Fitting a small binder to an aromatic surface on signal peptidase I

Tryptophan, tyrosine and lysine each have a mixed character, with a stretch of oily carbon attached to a group that seeks hydrogen bonds or water. All three sit among leucines and isoleucines at a mostly helical site on signal peptidase I from Eubacteriales. The chemical problem for our 67-residue minibinder is to cover this uneven surface without stranding its polar groups.

Target sequence: MTYEEYFKRHTELIYRNVGVSMLPMLKQGRDLFILKKKTDQRCKKYDVVLYYRKPGQYVLHRIVEVHEKEYVILGDNCEHKEYGIKEEDILAVMDSFVRKGKIISVSNWKYKLYAYLWYGIYPFRKQIFRWKRMAGRVRRVAKKAKK

Starting binder: SKERDEALKQIAKAALYRLKEEGLGDPTLEEAKQFLRDVMDAIGGFTPAAKERNLNIMKEAFEEVNQ

The predicted pose of the binder on its target:
């Protein structure tokens, strides 16, 4: 059953499969994501959406720009924006997520502040990823040297 | 560098301003600092000195927004 077929009968989905692409805020295995079926309303900047990516992929990422004829989308842990996402490609919008048994709404000020800050530092994101890769490399080298 | 710290401060100020302008929240300084601690812990790889530097940047941004 496709997500398109699922949302013909249902208005809500508990979604789990984000891999690492929505780190640091949203993490597979730690968090469950409550998605609501897309309505006629335009999505808003910072909405996290489940969308169809040609060919044959479904992705949960964040809207970072809203334009008259398209959305621009970016995973929180991704370096490159995705352009040309149309209204009909959007299947659902994240309403909340569950962490440690607590439901955290996207209307929560902490979530909003995270979204503003994390995208605000987008120009530095390449350096942040380089730094994280170097930190991981140092840990592996230090572990090997303990032999 | 001082240039990197200033850029981060302006980013923090813009985020705090946006939160206020849209009526989405009004955190205290301590709430904003605790939020930043939680984010840095989630990202990982920050030394204690780096965390304290970033918390001070948030403090300065918060004070400037609330003047």
């Amino acid at each position: 059953m496709t997500y398109e077929e699922y949302f013909k009968r249902h208005t809500e989905l508990i979604y789990r499969n984000v891999g690492v692409s929505m780190l640091p805020m949203l993490k597979q295995g730690r968090d469950l994501f409550i998605l609501k079926k897309k309505t006629d309303q335009r999505c808003k900047k910072y909405d996290v959406v489940l969308y169809y990516r040609k060919p044959g992929q479904y992705v949960l990422h964040r809207i970072v720009e809203v334009h008259e004829k398209e959305y621009v989308i970016l995973g929180d842990n991704c370096e490159h924006k995705e352009y040309g996402i149309k209204e009909e490609d959007i299947l659902a919008v994240m309403d909340s997520f569950v962490r440690k048994g607590k439901i955290i709404s996207v209307s929560n000020w902490k979530y909003k502040l995270y979204a503003y800050l994390w995208y605000g530092i987008y120009p530095f994101r390449k350096q942040i990823f380089r730094w994280k890769r170097m930190a991981g490399r140092v840990r592996r080298v230090a572990k090997k040297a303990k032999k | 560098s001082k240039e990197r710290d200033e850029a981060l401060k302006q980013i923090a100020k813009a985020a705090l301003y946006r939160l206020k302008e849209e009526g989405l929240g009004d955190p205290t300084l301590e709430e904003a600092k605790q939020f930043l601690r939680d984010v840095m812990d989630a990202i990982g790889g920050f030394t204690p000195a780096a965390k304290e530097r970033n918390l001070n940047i948030m403090k300065e941004a918060f004070e400037e927004v609330n003047q």

Each round makes one or more swaps in the baseline, the best design so far. All structures and effects on binding described here come from a structure prediction model, and none from a laboratory experiment.

Round 1: what does P27F do in the loop between the binder's first two helices?

Prediction: computed binding drops sharply. The binder's Pro27 rests against the target's Trp109, but with phenylalanine there the binder has no reliable placement on the target. Proline restricts the backbone, so replacing it with a large ring may unsettle the loop in this version of the binder.

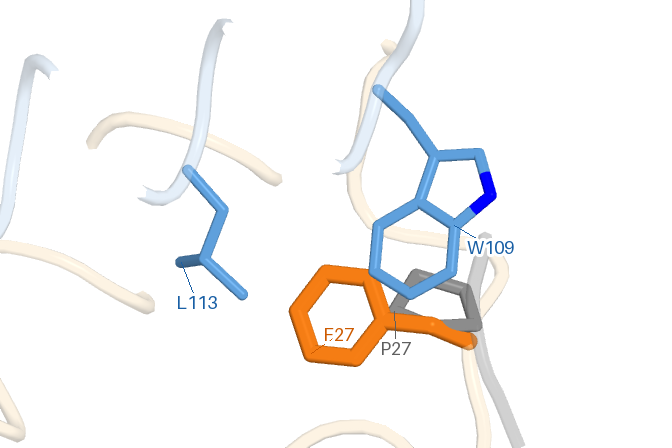
P27F near the target's Trp109 and Leu113, with the old side chain in gray, the new one in orange and target residues in blue. In every panel, a dashed line is a polar contact in that particular model; the text goes by what most predictions agree on, which may be fewer bonds.

Round 2: how does R18L fare in the binder's first helix?

Prediction: this is expected to be a much weaker binder. Arg18 lies against the target's Tyr116, close to the like charge of its Lys45. Leucine removes that possible repulsion, yet no convincing complex forms in the model. Arginine's reach or polar tip may be worth more than its charge costs.

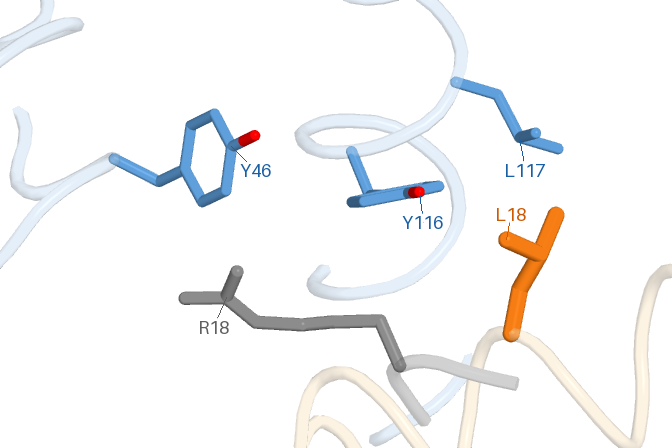
R18L beside the target's Tyr46, Tyr116 and Leu117.

Round 3: what about L19F, one position along?

Prediction: binding is greatly reduced in the model. The binder's Leu19 touches Trp109 and Tyr116 of the target, while the Phe19 variant cannot be placed with confidence. Both side chains are hydrophobic, which suggests a problem of shape: a broad, rigid ring may not fit where leucine does.

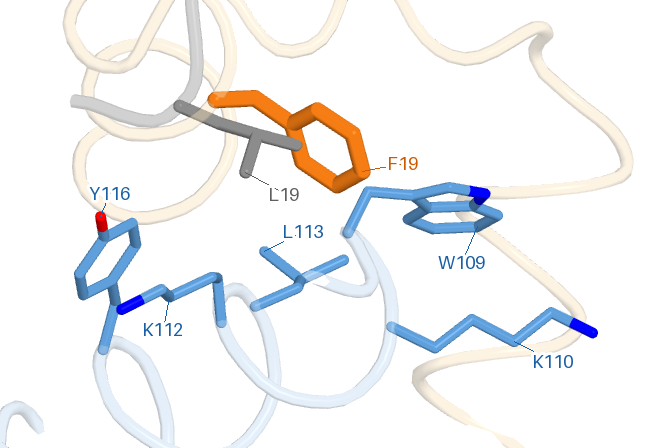
L19F laid onto the earlier design's pose, among the target's Trp109, Leu113 and Tyr116.

Round 4: what follows from A32L in the binder's second helix?

Prediction: computed binding goes up a great deal. Ala32 has no steady contact with the target, whereas leucine reaches its Trp109. The longer side chain plausibly covers more of the oily indole ring, and it may also firm up the binder's own packing. A32L enters the baseline.

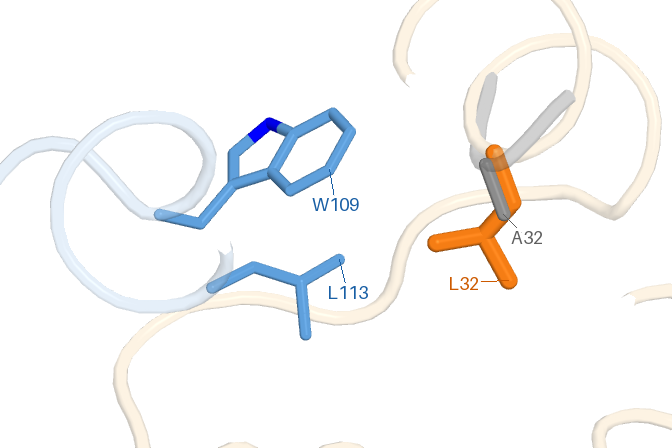
A32L with the target's Trp109 and Leu113.

Round 5: what does P27F do with Leu32 in place?

Prediction: the variant is expected to be a stronger binder. Phe27 meets the target's Trp109, as proline does, but other contacts shift. The binder's Leu19 moves from Trp109 to Leu113, its Glu22 gains a salt bridge to Lys112, and its Met58 picks up Leu117 as its Phe35 lets go.

Only Leu32 distinguishes this from round 1, so the effect of a swap can reverse with its surroundings. Perhaps leucine gives the new ring something to lean on. P27F is kept.

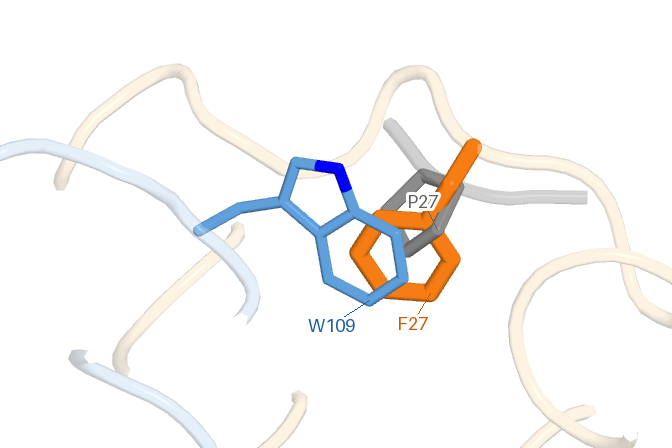
P27F next to the target's Trp109.

Round 6: how do E3A, V39F and G45V act together?

Prediction: modelled binding improves. In the binder's second helix, Val39 has no lasting target contact, but Phe39 reaches Tyr114, Leu117 and Trp118. In the following loop, Val45 meets the target's Trp131 and Lys132, where glycine has no steady partner. Position 3, in the first helix, stays off the interface.

The binder's Ile43 also trades contact with Pro24 for a backbone hydrogen bond to Lys132, its Phe35 regains Leu117, and its Arg4 reaches Phe124. Wider hydrophobic coverage is a likely explanation, though no single swap can take the credit. All three carry forward.

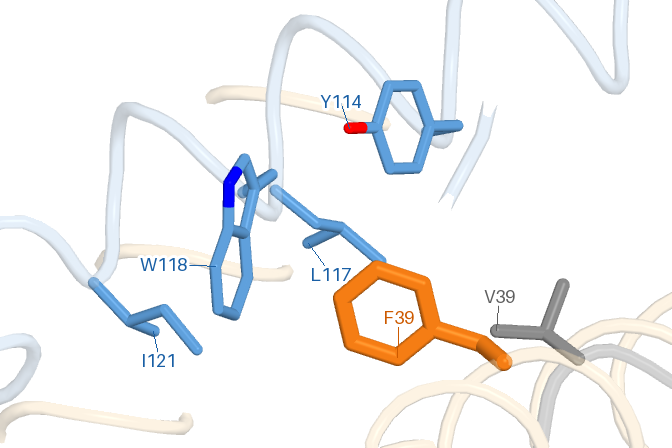
V39F among the target's Tyr114, Leu117, Trp118 and Ile121.

Round 7: what comes of combining A15V, R18L and F27Y?

Prediction: computed binding falls steeply. In the baseline, the binder's Ala15 sits against Tyr116 and Leu117, and its Phe27 against Trp109. Its Arg18 now lies on Tyr46 and Tyr116, hydrogen bonding to the latter. The variant has no trustworthy bound arrangement. Round 2 makes R18L a suspect, but crowding by valine or the added tyrosine hydroxyl could contribute.

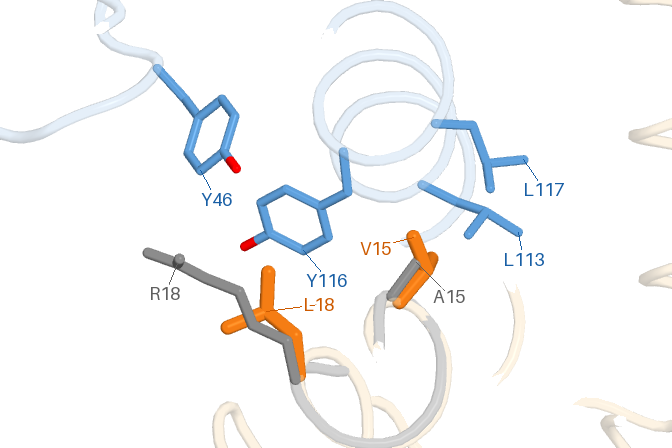
A15V and R18L laid onto the earlier design's pose, near the target's Tyr46, Leu113, Tyr116 and Leu117.

Round 8: and R18F with F39V and I43M?

Prediction: a far weaker binder is expected. The swaps remove the arginine from the target's tyrosines, take away the ring covering its Tyr114, Leu117 and Trp118, and put flexible methionine where isoleucine meets its Trp118. The model cannot settle on a complex, so there are no new contacts to show which change matters most.

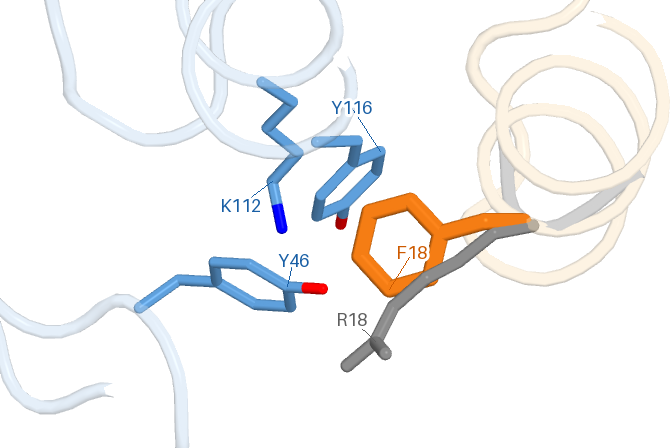
R18F laid onto the earlier design's pose, beside the target's Tyr46, Lys112 and Tyr116.

Round 9: what does E22W change in the binder's first helix?

Prediction: computed binding goes down. Glu22 forms a salt bridge with the target's Lys112 and a hydrogen bond with its Tyr116, whereas tryptophan simply leans on Lys112. The binder's Arg18 also loses Tyr46 and its hydrogen bond to Tyr116, and the binder's Ile11 loses Ile121. Either the missing polar bonds or disturbance from the bulky ring could be responsible.

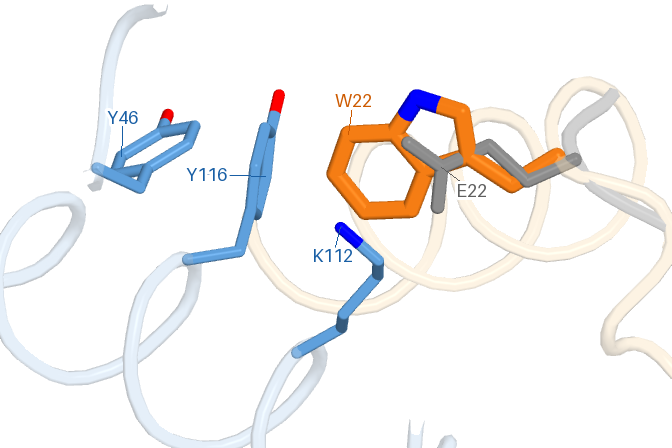
E22W with the target's Tyr46, Lys112 and Tyr116.

Round 10: how does L8Y play out earlier in that helix?

Prediction: modelled binding is essentially unchanged. Leu8 only grazes the target's Ile121 and Phe124. Tyrosine settles against both, but the binder's Arg4 loses Phe124, so the gain and loss may cancel. The baseline keeps leucine.

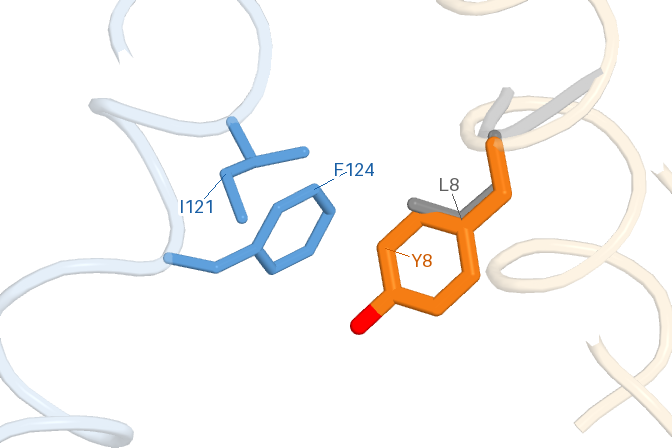
L8Y near the target's Ile121 and Phe124.

Round 11: what is the joint effect of F27Y, F39V and I43Q?

Prediction: computed binding is heavily reduced. Tyr27 keeps the contact with the target's Trp109. Gln43 still touches the target's Trp118 and hydrogen bonds to its Lys132, and it adds Pro24. Val39, however, loses the whole patch that phenylalanine covers. The binder's Phe35 also slips off Trp109 and Leu117, and its Val45 off Trp131, although its Leu8 gains Phe124. Losing the Phe39 ring is a plausible cause, but this round does not isolate it.

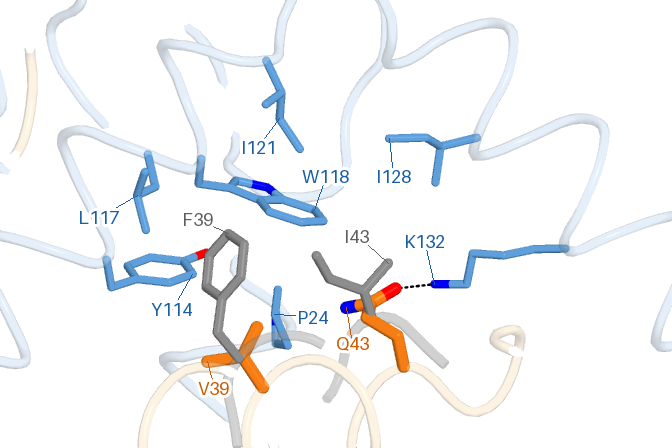
I43Q and F39V with target residues including Pro24, Tyr114, Leu117, Trp118 and Lys132.

Round 12: what happens when E22G removes a side chain altogether?

Prediction: computed binding holds about level. Glycine gives up the bonds to the target's Lys112 and Tyr116, and the binder's Arg18 loses its hydrogen bond to Tyr116, while its Leu19 gains Trp109. Those polar bonds therefore look dispensable, perhaps because water competes for them, and tryptophan's bulk becomes the likelier explanation for round 9. Glu22 stays.

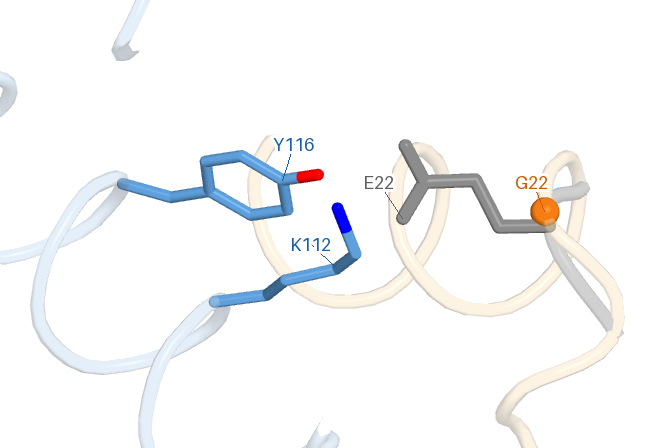
E22G beside the target's Lys112 and Tyr116.

Round 13: what does E31D do in the binder's second helix?

Prediction: the variant is expected to bind about as well as the baseline. Aspartate is a carbon shorter than glutamate but still touches the target's Trp109. The hydrogen bond from the binder's Arg18 to Tyr116 again disappears at no clear cost. The swap is not adopted.

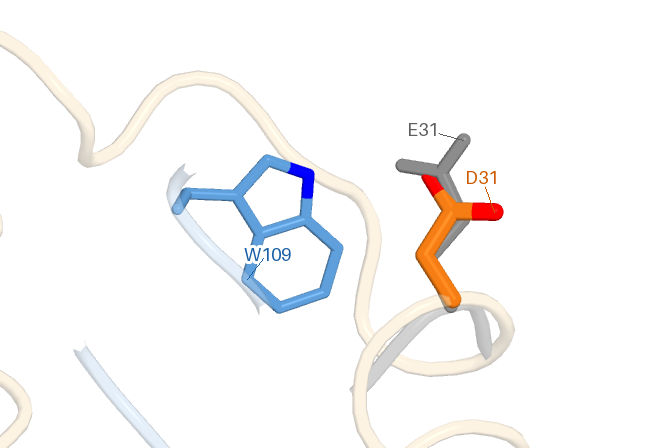
E31D next to the target's Trp109.

Round 14: where do L8F, L32F and F35V lead?

Prediction: there is little change in computed binding. Phe8 makes fuller contact than leucine with the target's Ile121. Leu32 by now only brushes the target's Trp109 and Leu113, and Phe32 presses on the latter. Val35 keeps the target's Trp109, Lys110 and Leu113 but falls short of Tyr114 and Leu117, while the binder's Phe39 gains Ile121. Bulk added in one place may offset bulk removed in another. The baseline stands.

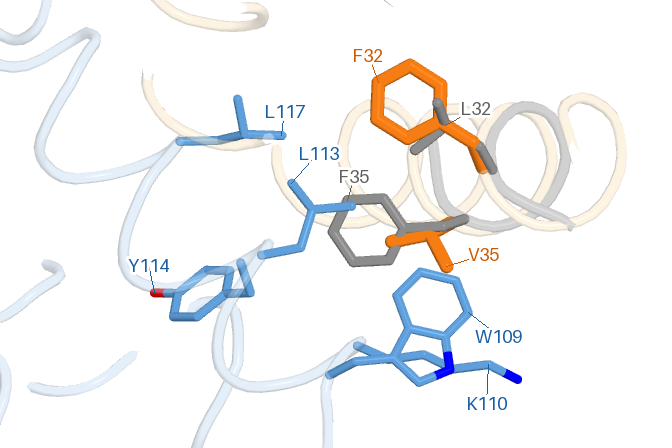
F35V and L32F among the target's Trp109, Lys110, Leu113, Tyr114 and Leu117.

Round 15: how does the charge reversal E31K fare?

Prediction: modelled binding stays much the same. Lysine rests on the target's Trp109 just as glutamate does. Since glutamate, aspartate and lysine all serve, this contact probably depends little on charge. Glu31 remains.

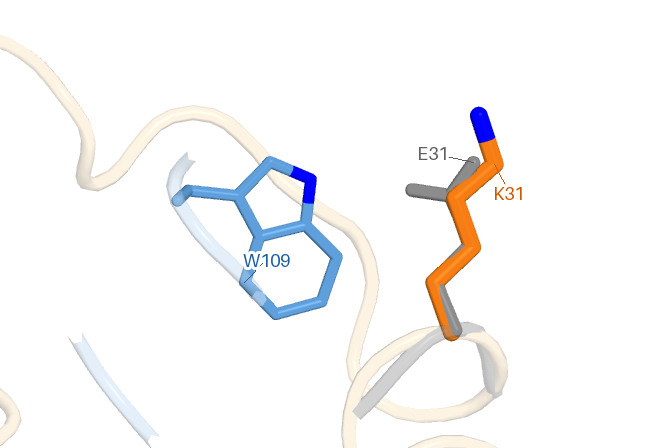
E31K alongside the target's Trp109.

Round 16: what does I11L do in the binder's first helix?

Prediction: computed binding is roughly unchanged. Ile11 covers the target's Gly120 and Ile121. Leucine, equal in size but branched differently, keeps only Gly120. The binder's Arg4 also loses Phe124 and its Ala15 loses Leu117, and the contacts do not explain why this costs so little. Ile11 is retained.

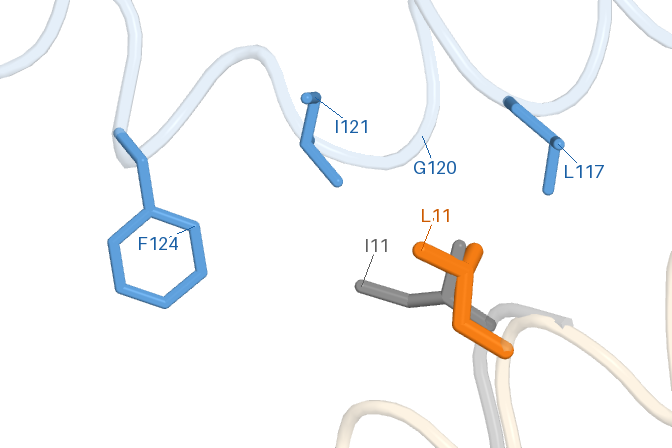
I11L near the target's Leu117, Gly120, Ile121 and Phe124.

The best design overall is the one from round 6, carrying E3A, P27F, A32L, V39F and G45V. It is expected to be a much stronger binder than the starting design, and its interface is modelled with confidence.

Final binder: SKARDEALKQIAKAALYRLKEEGLGDFTLEELKQFLRDFMDAIGVFTPAAKERNLNIMKEAFEEVNQ

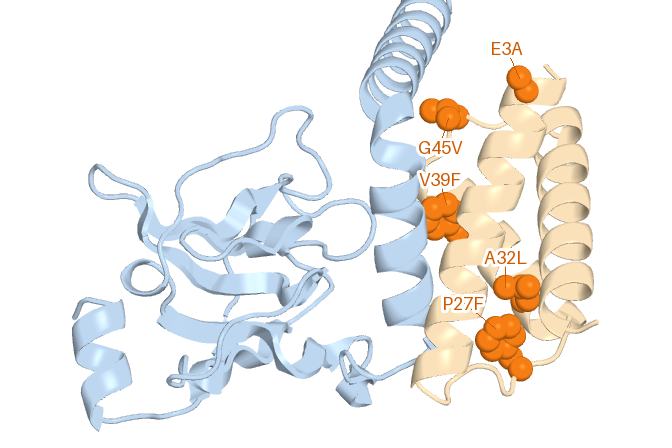
The whole final complex, with the target in pale blue, the binder in pale orange and side chains that differ from the start as orange spheres.

What does this target want from a binder? The predictions favor broad hydrophobic coverage of its helical surface. Near the target's Trp109, that means leucine at binder position 32 and, with it in place, phenylalanine at 27. Further along, the binder's Phe35 and Phe39 cover Tyr114 and Leu117, its Phe39 and Ile43 meet Trp118, and its Val45 reaches Trp131 and Lys132. The support for these side chains comes from their contacts and from grouped swaps, so their individual worth is less certain.

On the binder's first helix, the predictions favor keeping Arg18 against the target's Tyr46 and Tyr116, and Leu19 against its Leu113 and Tyr116. Small Ala15 and an aliphatic side chain at 11 complete that face. There is more freedom at binder position 8, which accepts a ring, at 31, which accepts either charge, and at 22, which can do without its salt bridge.

The swaps to avoid, going by computed binding, are leucine at binder position 18, phenylalanine at 19, tryptophan at 22, and phenylalanine at 27 while 32 is still alanine. Changing Phe39 and Ile43 together also calls for caution, since both combinations that do so fare badly. Extra hydrophobic bulk appears to help only where the neighboring residues leave room for it and support it.